Interviewer: The target is an EH domain-containing protein from Rotaria sp. Silwood1, and the sequence may be only one domain of it. Target: MFSRLLKPIVIPPSPLTSTIRSKYLQQFHLLVDVTKYGFMNGIQAKNILQQTGLSQMLLHQIGNLADHDKDDRLTPDEFVFAMHYCDIDGYKELQQHRQLLREQEKRVEREREERECKRELELQKQKQKDNQKHKKQMEFERQLKRERQMEQPKEEERRKLFEQRETARKEIEYKSRLEWERQHMQELTTQ
The starting minibinder has 65 residues. Starting design: SEEEEEEEEEREFREMAKELKKIIKSLEKKIKKAKKSGDESMVIKLATILIAAEFRYRRVEAILS

Folding the sequences together gives this model.
């Protein structure tokens, strides 16, 4: 972390190989008639650097580094270094952009995974609640069944006892009436 | 799907890289012809375009790697 904050502006260039140098020199000679001028003027230099697509801040920094004599002109060597810095900084910008995109993709994937985990946890909690409700309902139904099973014999026994008492009461009443009738008849005959 | 979209994007960049390589080769041939005819203004115009195409090609290559 701290190393990125310490050196944002001045970065030593990568080794400039003879192949790369030769390539940029060939480009310079296509753009500038060395027999007439020996340098690239500032208007042309700005136009070429803008073709790189780098930010204006980077282009300004590169131009300041390359223009040693401050006359808005580039010698062949200054052009070679300017193009080399553009290539290096363009690669670094692209790598930084790719790193930011990769980090964003990882963050989105982590957020997706977190949502899936929360959804699975909520489903497990709901299943547990449903199972508990089912168990409580089954216990309640079993308790009601046991209560009905215990009450039916008691109710039937009470009903049988009541019927027995009513039958016995009616028999006693009938026998009492017969006995009264018998005594009444006996009194009439005597006298 | 996301995987199908990523594969299609990669194919688009590969197509772009192939087109840029063809444009660069065509520009190099045109520059050679302009040099033979002595048309210095055309050489400068074509070389400027070539520089832009080469930077764009290198960026596409970096995205694909």
């Amino acid at each position: 972390m701290f190393s990125r904050l310490l050196k944002p502006i001045v970065i030593p260039p990568s080794p400039l190989t003879s192949t790369i140098r030769s390539k940029y020199l060939q480009q310079f000679h296509l753009l500038v008639d060395v027999t007439k001028y020996g340098f690239m003027n500032g208007i042309q230099a700005k136009n070429i650097l803008q073709q790189t697509g780098l930010s204006q801040m980077l282009l300004h920094q590169i131009g300041n580094l390359a223009d040693h004599d401050k006359d808005d002109r580039l010698t062949p060597d200054e052009f070679v270094f300017a193009m080399h810095y553009c290539d290096i900084d363009g690669y670094k910008e692209l790598q930084q952009h790719r790193q930011l995109l990769r980090e964003q993709e990882k963050r989105v994937e982590r957020e997706r995974e977190e949502r899936e985990c929360k959804r699975e946890l909520e489903l497990q909690k709901q299943k547990q609640k449903d199972n508990q409700k089912h168990k409580k309902q089954m216990e309640f139904e079993r308790q009601l069944k046991r209560e009905r099973q215990m009450e039916q014999p008691k109710e039937e026994e009470r009903r049988k006892l009541f019927e027995q008492r009513e039958t016995a009461r009616k028999e006693i009443e009938y026998k009492s009436r017969l006995e009264w009738e018998r005594q009444h008849m006996q009194e009439l005959t005597t006298q | 799907s996301e995987e199908e979209e990523e594969e299609e994007e990669e194919r688009e960049f590969r197509e772009m890289a192939k087109e840029l390589k063809k444009i660069i080769k065509s520009l190099e041939k045109k520059i050679k012809k302009a040099k033979k005819s002595g048309d210095e203004s055309m050489v400068i115009k074509l070389a400027t375009i070539l520089i832009a195409a080469e930077f764009r090609y290198r960026r596409v290559e970096a995205i694909l790697s």
How does it sit?

Designer: As two helices, with the second doing most of the work. The binder's Val43, Ala47 and Ile51 form a greasy stripe over the target's Leu30, Leu31, Ile48 and Met83, with Ile44 on Leu31. Farther along, Phe55 packs against Thr52, Met83, Cys86 and Asp87. Charge helps too: binder Glu54 pairs with target Lys23, and binder Arg58 with target Asp87. From helix 1, Ile31 and Lys35 lean on Leu30. All of this is computed, not measured: models generated the interfaces, and the binding effects are predictions scored from them.

Interviewer: The first mutant is A52D/F55H, in the middle of helix 2. What is at stake?

Designer: Ala52 packs on the target's Gln51, and Phe55 fills the patch I just described. The mutant comes out far behind in the prediction, so the starting design stays the reference. The model no longer finds a convincing placement for the binder. Histidine is more polar than phenylalanine and aspartate adds a charge, which probably suits these packed positions poorly, but the two effects can't be separated.

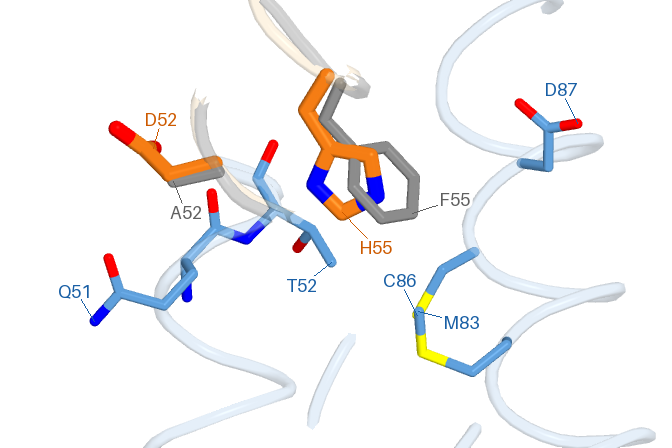
Close-up of A52D/F55H laid onto the earlier design's pose, with old side chains in gray, new ones in orange and the target's Gln51, Thr52, Met83, Cys86 and Asp87 in blue. These views use one predicted model apiece and draw its polar contacts as dashes; the text follows the consensus of the predictions, so the two can differ.

Interviewer: Next is I44K/E54R, two changes on the same helix.

Designer: In the reference, Ile44 packs on the target's Leu31, while Glu54 forms a salt bridge with Lys23 and a hydrogen bond to Gln27. Predicted binding is far weaker, and the reference holds. Again no reliable pose emerges. Lysine brings charge to a greasy contact, and arginine would face Lys23 with the same charge, so either mutation could plausibly be responsible.

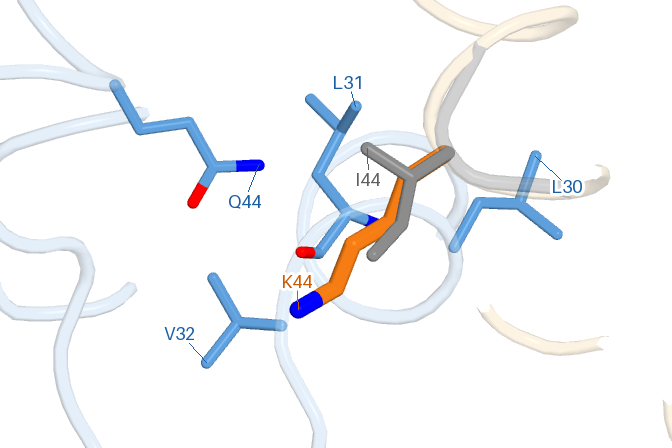
Close-up of I44K laid onto the earlier design's pose, with the target's Leu30, Leu31, Val32 and Gln44.

Interviewer: Then I51G/S65Q. One is central, the other at the very end of the chain?

Designer: Yes. Ile51 packs on the target's Gln27, Ile48 and Met83, whereas Ser65, in the terminal loop, only grazes Arg98. The pair is computed to be strongly unfavorable, and the reference is unchanged. The modelled complex loses its definition. Glycine has no side chain to fill the space isoleucine occupied, which is the likelier cause, though S65Q was not tested alone.

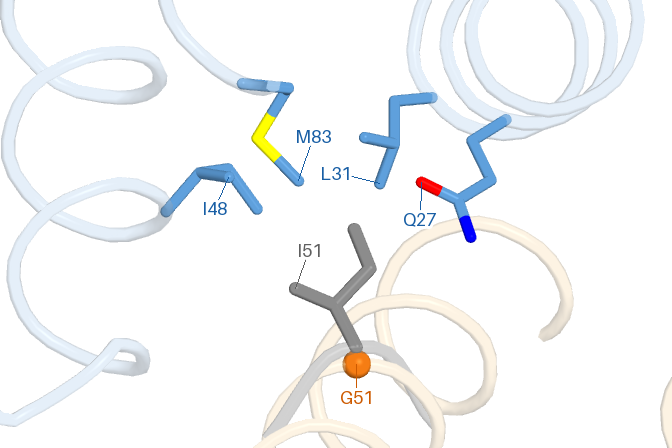
Close-up of I51G laid onto the earlier design's pose, with the target's Gln27, Leu31, Ile48 and Met83.

Interviewer: F13Y/R59M touches both helices. What do the old residues do?

Designer: Phe13 has no steady contact with the target. Arg59 uses its side chain to hydrogen-bond to the backbone of Thr52. This mutant comes out ahead in the prediction and becomes the reference. The pose shifts: Met59 now packs on the target's Asp87, Gly90 and Tyr91, Arg58 reaches Tyr24, and Ile63 meets Arg98. In exchange, Val43 loses Leu30, and Phe55 loses Met83 and Asp87. Tyr13 just brushes Arg98. A flexible, nonpolar methionine beside an aromatic tyrosine is a reasonable explanation, but F13Y may contribute.

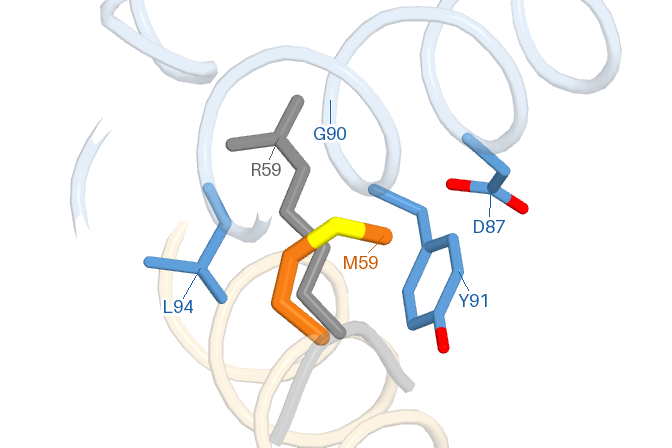
Close-up of R59M, with the old binder laid onto the new pose and the target's Asp87, Gly90, Tyr91 and Leu94.

Interviewer: Now E5M/E9Q, near the start of helix 1.

Designer: Glu5 sits close to the target's Glu105, two like charges together. Glu9 does better, with salt bridges to Arg98 and Arg102. Predicted binding hardly moves, so the reference stays. Met5 makes only a faint contact with Glu105, while Gln9 swaps its salt bridges for a hydrogen bond to that same residue. Perhaps relieving the like-charge contact offsets the lost salt bridges.

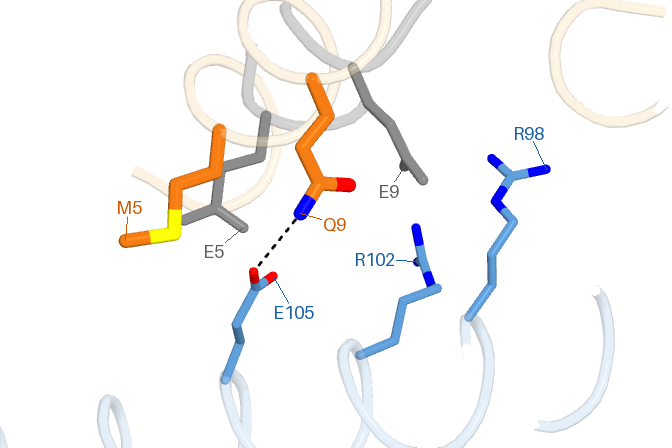
Close-up of E5M/E9Q with the target's Arg98, Arg102 and Glu105.

Interviewer: E2Q/I44V returns to position 44, this time with a smaller change.

Designer: Glu2 has a salt bridge with the target's Lys106, and Ile44 still packs on Leu31. The prediction comes out level, and the reference is kept. Val44 holds on to Leu31, as another nonpolar side chain plausibly would. Gln2 has no steady contact, and Arg58 no longer packs on Asp87, yet neither loss shows in the result.

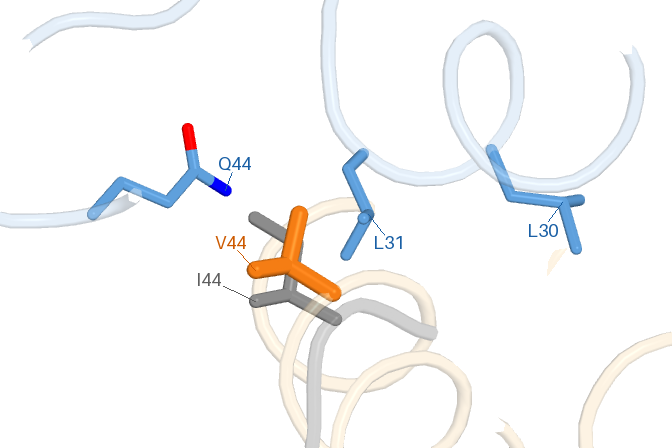
Close-up of I44V with the target's Leu30, Leu31 and Gln44.

Interviewer: And A62P/I63V, at the tail of helix 2?

Designer: In the reference, Ala62 packs on the target's Tyr91, and Ile63 on Leu94 and Arg98. The mutant is predicted to diminish binding, so it is not carried forward. Pro62 keeps Tyr91 and adds Ile11, but Val63 ends up on Pro8, away from Leu94 and Arg98. Proline fits poorly inside a helix, which may be what displaces its neighbor.

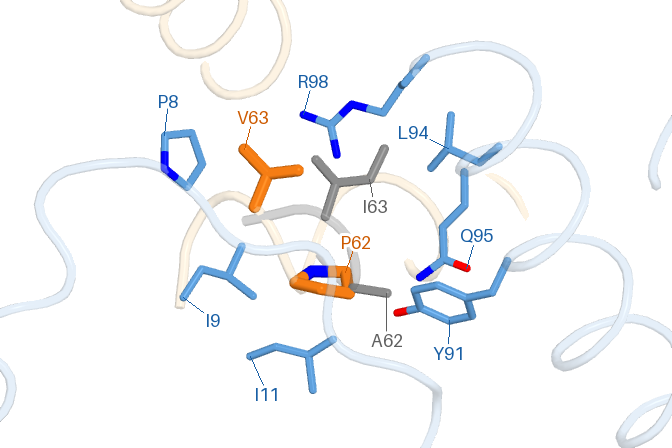
Close-up of A62P/I63V with the target's Pro8, Ile9, Ile11, Tyr91, Leu94, Gln95 and Arg98.

Interviewer: S37A/M42R lies around the turn between the helices. Does either residue touch the target?

Designer: Neither has a steady contact. Predicted binding is about the same, and the reference stands. Ala37 and Arg42 don't touch the target steadily either, which probably explains the flat result.

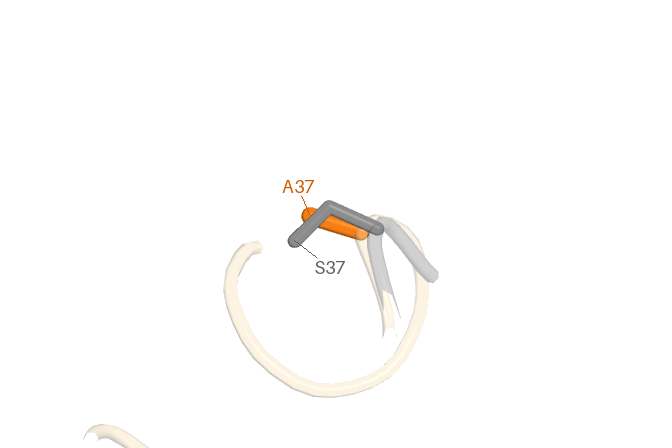
Close-up of S37A, where no target residue is close enough to be drawn.

Interviewer: What about A47M/R56D?

Designer: Ala47 packs on the target's Leu30 and Leu31; Arg56 has no steady contact. The mutant falls far behind in the prediction, leaving the reference in place. The binder's position becomes uncertain. Methionine is nonpolar but much larger than alanine, so crowding is possible. R56D also reverses a charge, so the cause stays open.

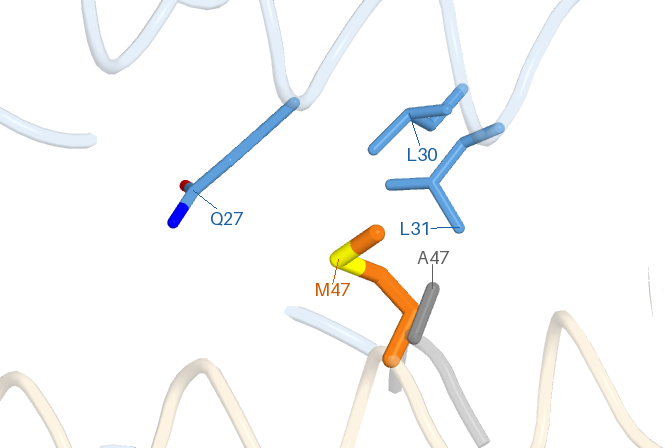
Close-up of A47M with the target's Gln27, Leu30 and Leu31.

Interviewer: I44Q/A62P combines two positions we have already visited.

Designer: The old contacts are Ile44 on the target's Leu31 and Ala62 on Tyr91. Together the mutations are computed to be highly unfavorable, and the reference survives. No dependable pose comes back. Glutamine is polar where valine, which was tolerated, is not, and proline may again disturb the helix. Each is a plausible contributor.

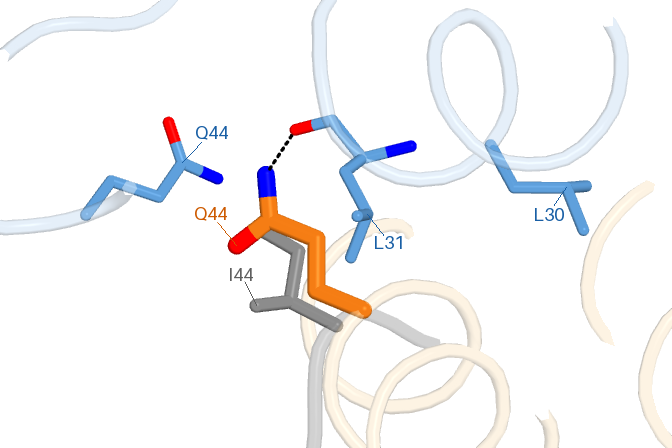
Close-up of I44Q with the target's Leu30, Leu31 and Gln44.

Interviewer: E54P/F55T changes two neighbors at once. What are they doing now?

Designer: Glu54 hydrogen-bonds to the target's Gln27, and Phe55 packs on Thr52 and Cys86. Predicted binding is much weaker, so the reference remains. The model can't place this binder with any confidence. Proline could disrupt the helix, and threonine is far smaller than phenylalanine, but this pair can't tell us which matters more.

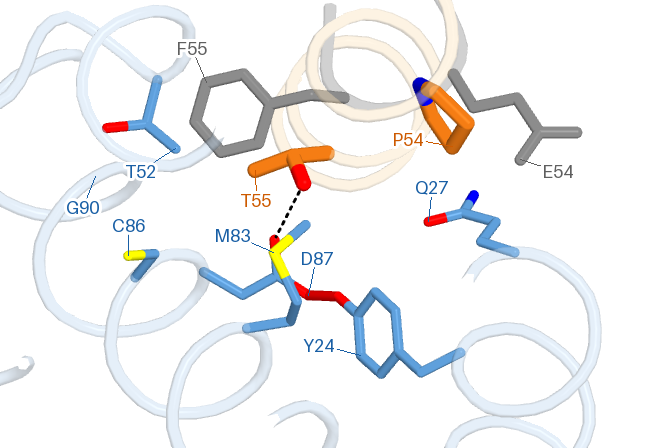
Close-up of E54P/F55T with the target's Tyr24, Gln27, Thr52, Met83, Cys86, Asp87 and Gly90.

Interviewer: E5L/E9Q resembles an earlier mutant, with leucine instead of methionine.

Designer: The starting contacts are the same: Glu5 near the target's Glu105, and Glu9 paired with Arg98 and Arg102. The prediction barely registers a difference, and the reference is retained. Neither Leu5 nor Gln9 makes a steady contact. As before, removing a like-charge contact may compensate for losing salt bridges.

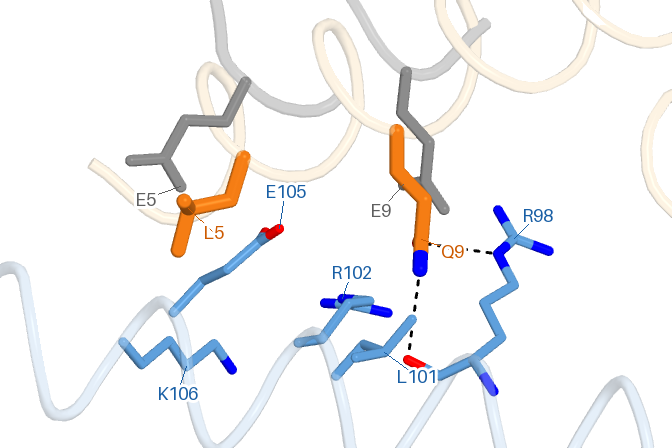
Close-up of E5L/E9Q with the target's Arg98, Leu101, Arg102, Glu105 and Lys106.

Interviewer: E5F/T48M puts an aromatic at position 5 and leaves Glu9 alone.

Designer: Glu5 still faces the target's Glu105, and Thr48 packs on Ile48 and Gln51. This one is predicted to boost binding, and it becomes the new reference. Phe5 packs on Leu101, Arg102 and Glu105, while Met48 keeps both old contacts and adds Asn47. Both new side chains are larger and less polar, probably covering more of the target, though their shares of the gain are unknown.

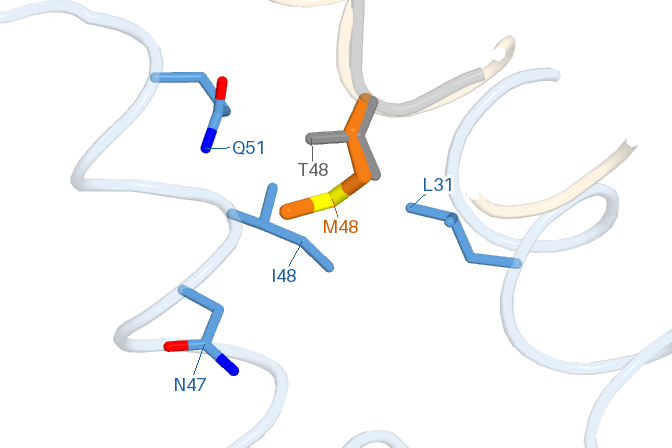
Close-up of T48M with the target's Leu31, Asn47, Ile48 and Gln51.

Interviewer: I51L/I63V is a pair of subtle swaps, nonpolar for nonpolar.

Designer: Ile51 now packs on the target's Gln27 and Ile48, and Ile63 on Leu94 and Arg98. The mutant comes out ahead in the prediction and replaces the reference. Leu51 trades Ile48 for Met83, Val63 keeps both of its contacts, and Phe55 regains Asp87. Leucine's different shape may suit the pocket around Met83 better, but the gain belongs to the pair.

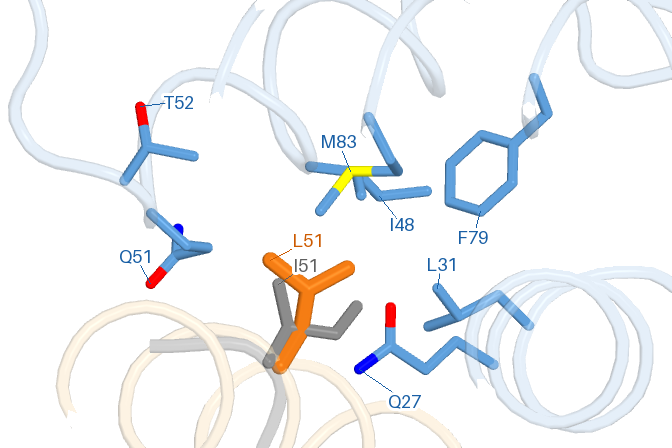
Close-up of I51L with the target's Gln27, Leu31, Ile48, Gln51, Thr52, Phe79 and Met83.

Interviewer: E9R/E54I replaces two acids, one on each helix.

Designer: Glu9 has a salt bridge with the target's Arg98. Glu54 has one with Lys23, plus a hydrogen bond to Gln27. Predicted binding drops sharply, so the reference is not replaced. The pose is no longer trustworthy. Arginine would put like charge near Arg98, and isoleucine can't pair with Lys23; either could account for the loss.

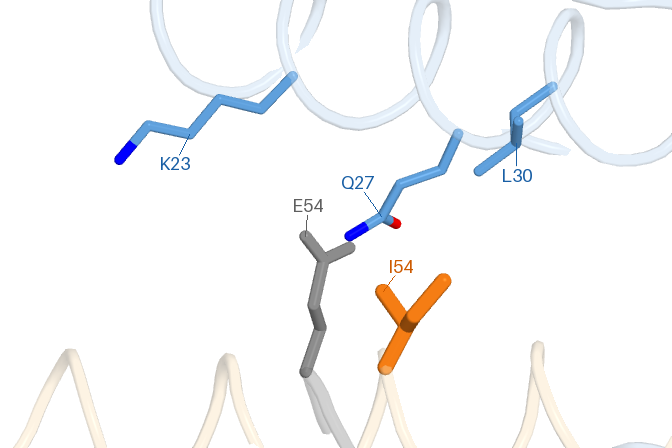
Close-up of E54I with the target's Lys23, Gln27 and Leu30.

Interviewer: And E6I/E9S?

Designer: Glu6 has no steady contact with the target, while Glu9 pairs with Arg98. The mutant is computed to be unfavorable, and the reference holds. Ile6 finds no steady partner, Ser9 barely reaches Arg98, and Phe55 gains the target's Leu54. Serine is short and uncharged, so losing the salt bridge may hurt. But uncharged glutamine was tolerated here alongside changes at position 5, so the contacts don't settle it.

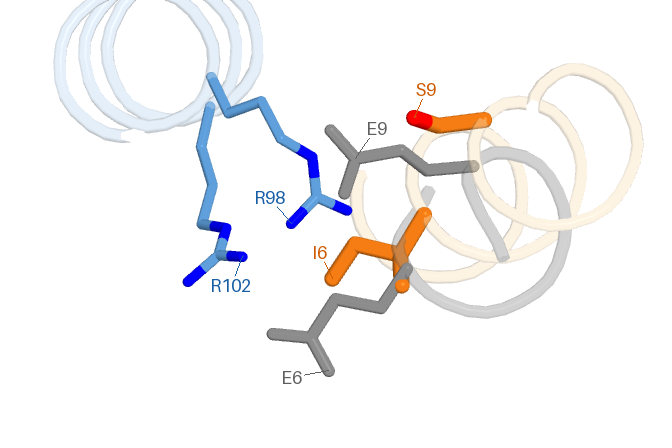
Close-up of E6I/E9S with the target's Arg98 and Arg102.

Interviewer: So which design finishes best?

Designer: The I51L/I63V mutant, which also carries F13Y/R59M and E5F/T48M. Its predicted binding is far stronger than the starting design's, with a confident modelled interface. Final design: SEEEFEEEEEREYREMAKELKKIIKSLEKKIKKAKKSGDESMVIKLAMILLAAEFRYRMVEAVLS

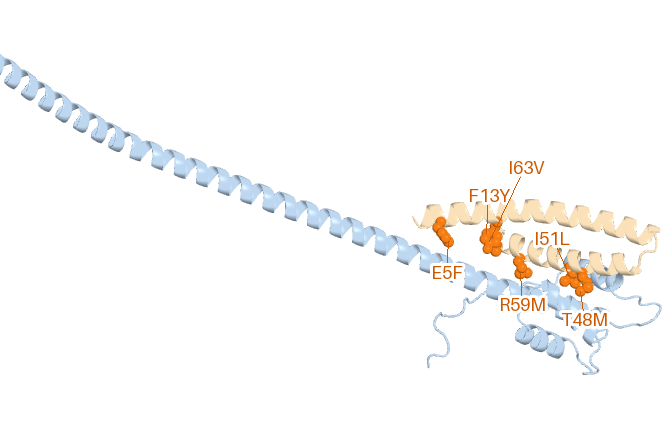
The whole final complex, with the target in pale blue, the binder in pale orange and the side chains that differ from the start as orange spheres.

Interviewer: What, then, does this target want from a binder?

Designer: The predictions favor a nonpolar face on helix 2. Position 44 accepts isoleucine or valine against Leu31, while both mutants with a polar residue there fail. Position 51 favors a branched nonpolar side chain near Gln27 and Met83, with leucine in the best design. Phenylalanine is the safe choice at 55, and small alanine at 47 and 52, although every alternative there was tested in a pair. Methionine at 48 and 59 belongs to improved mutants, as does phenylalanine at 5, where methionine and leucine bring no gain.

For charge, the predictions favor keeping Glu54 opposite Lys23: arginine, proline and isoleucine all appear in failed pairs. Glu9 suits Arg98, but glutamine can be tolerated. At the tail, valine at 63 works beside Ala62, while both mutants with proline at 62 lose ground. The things to avoid, then, are polar or charged residues in the greasy stripe, positive charge facing Lys23 or Arg98, and proline within helix 2. Because the mutations came in pairs, these remain leanings, not rules.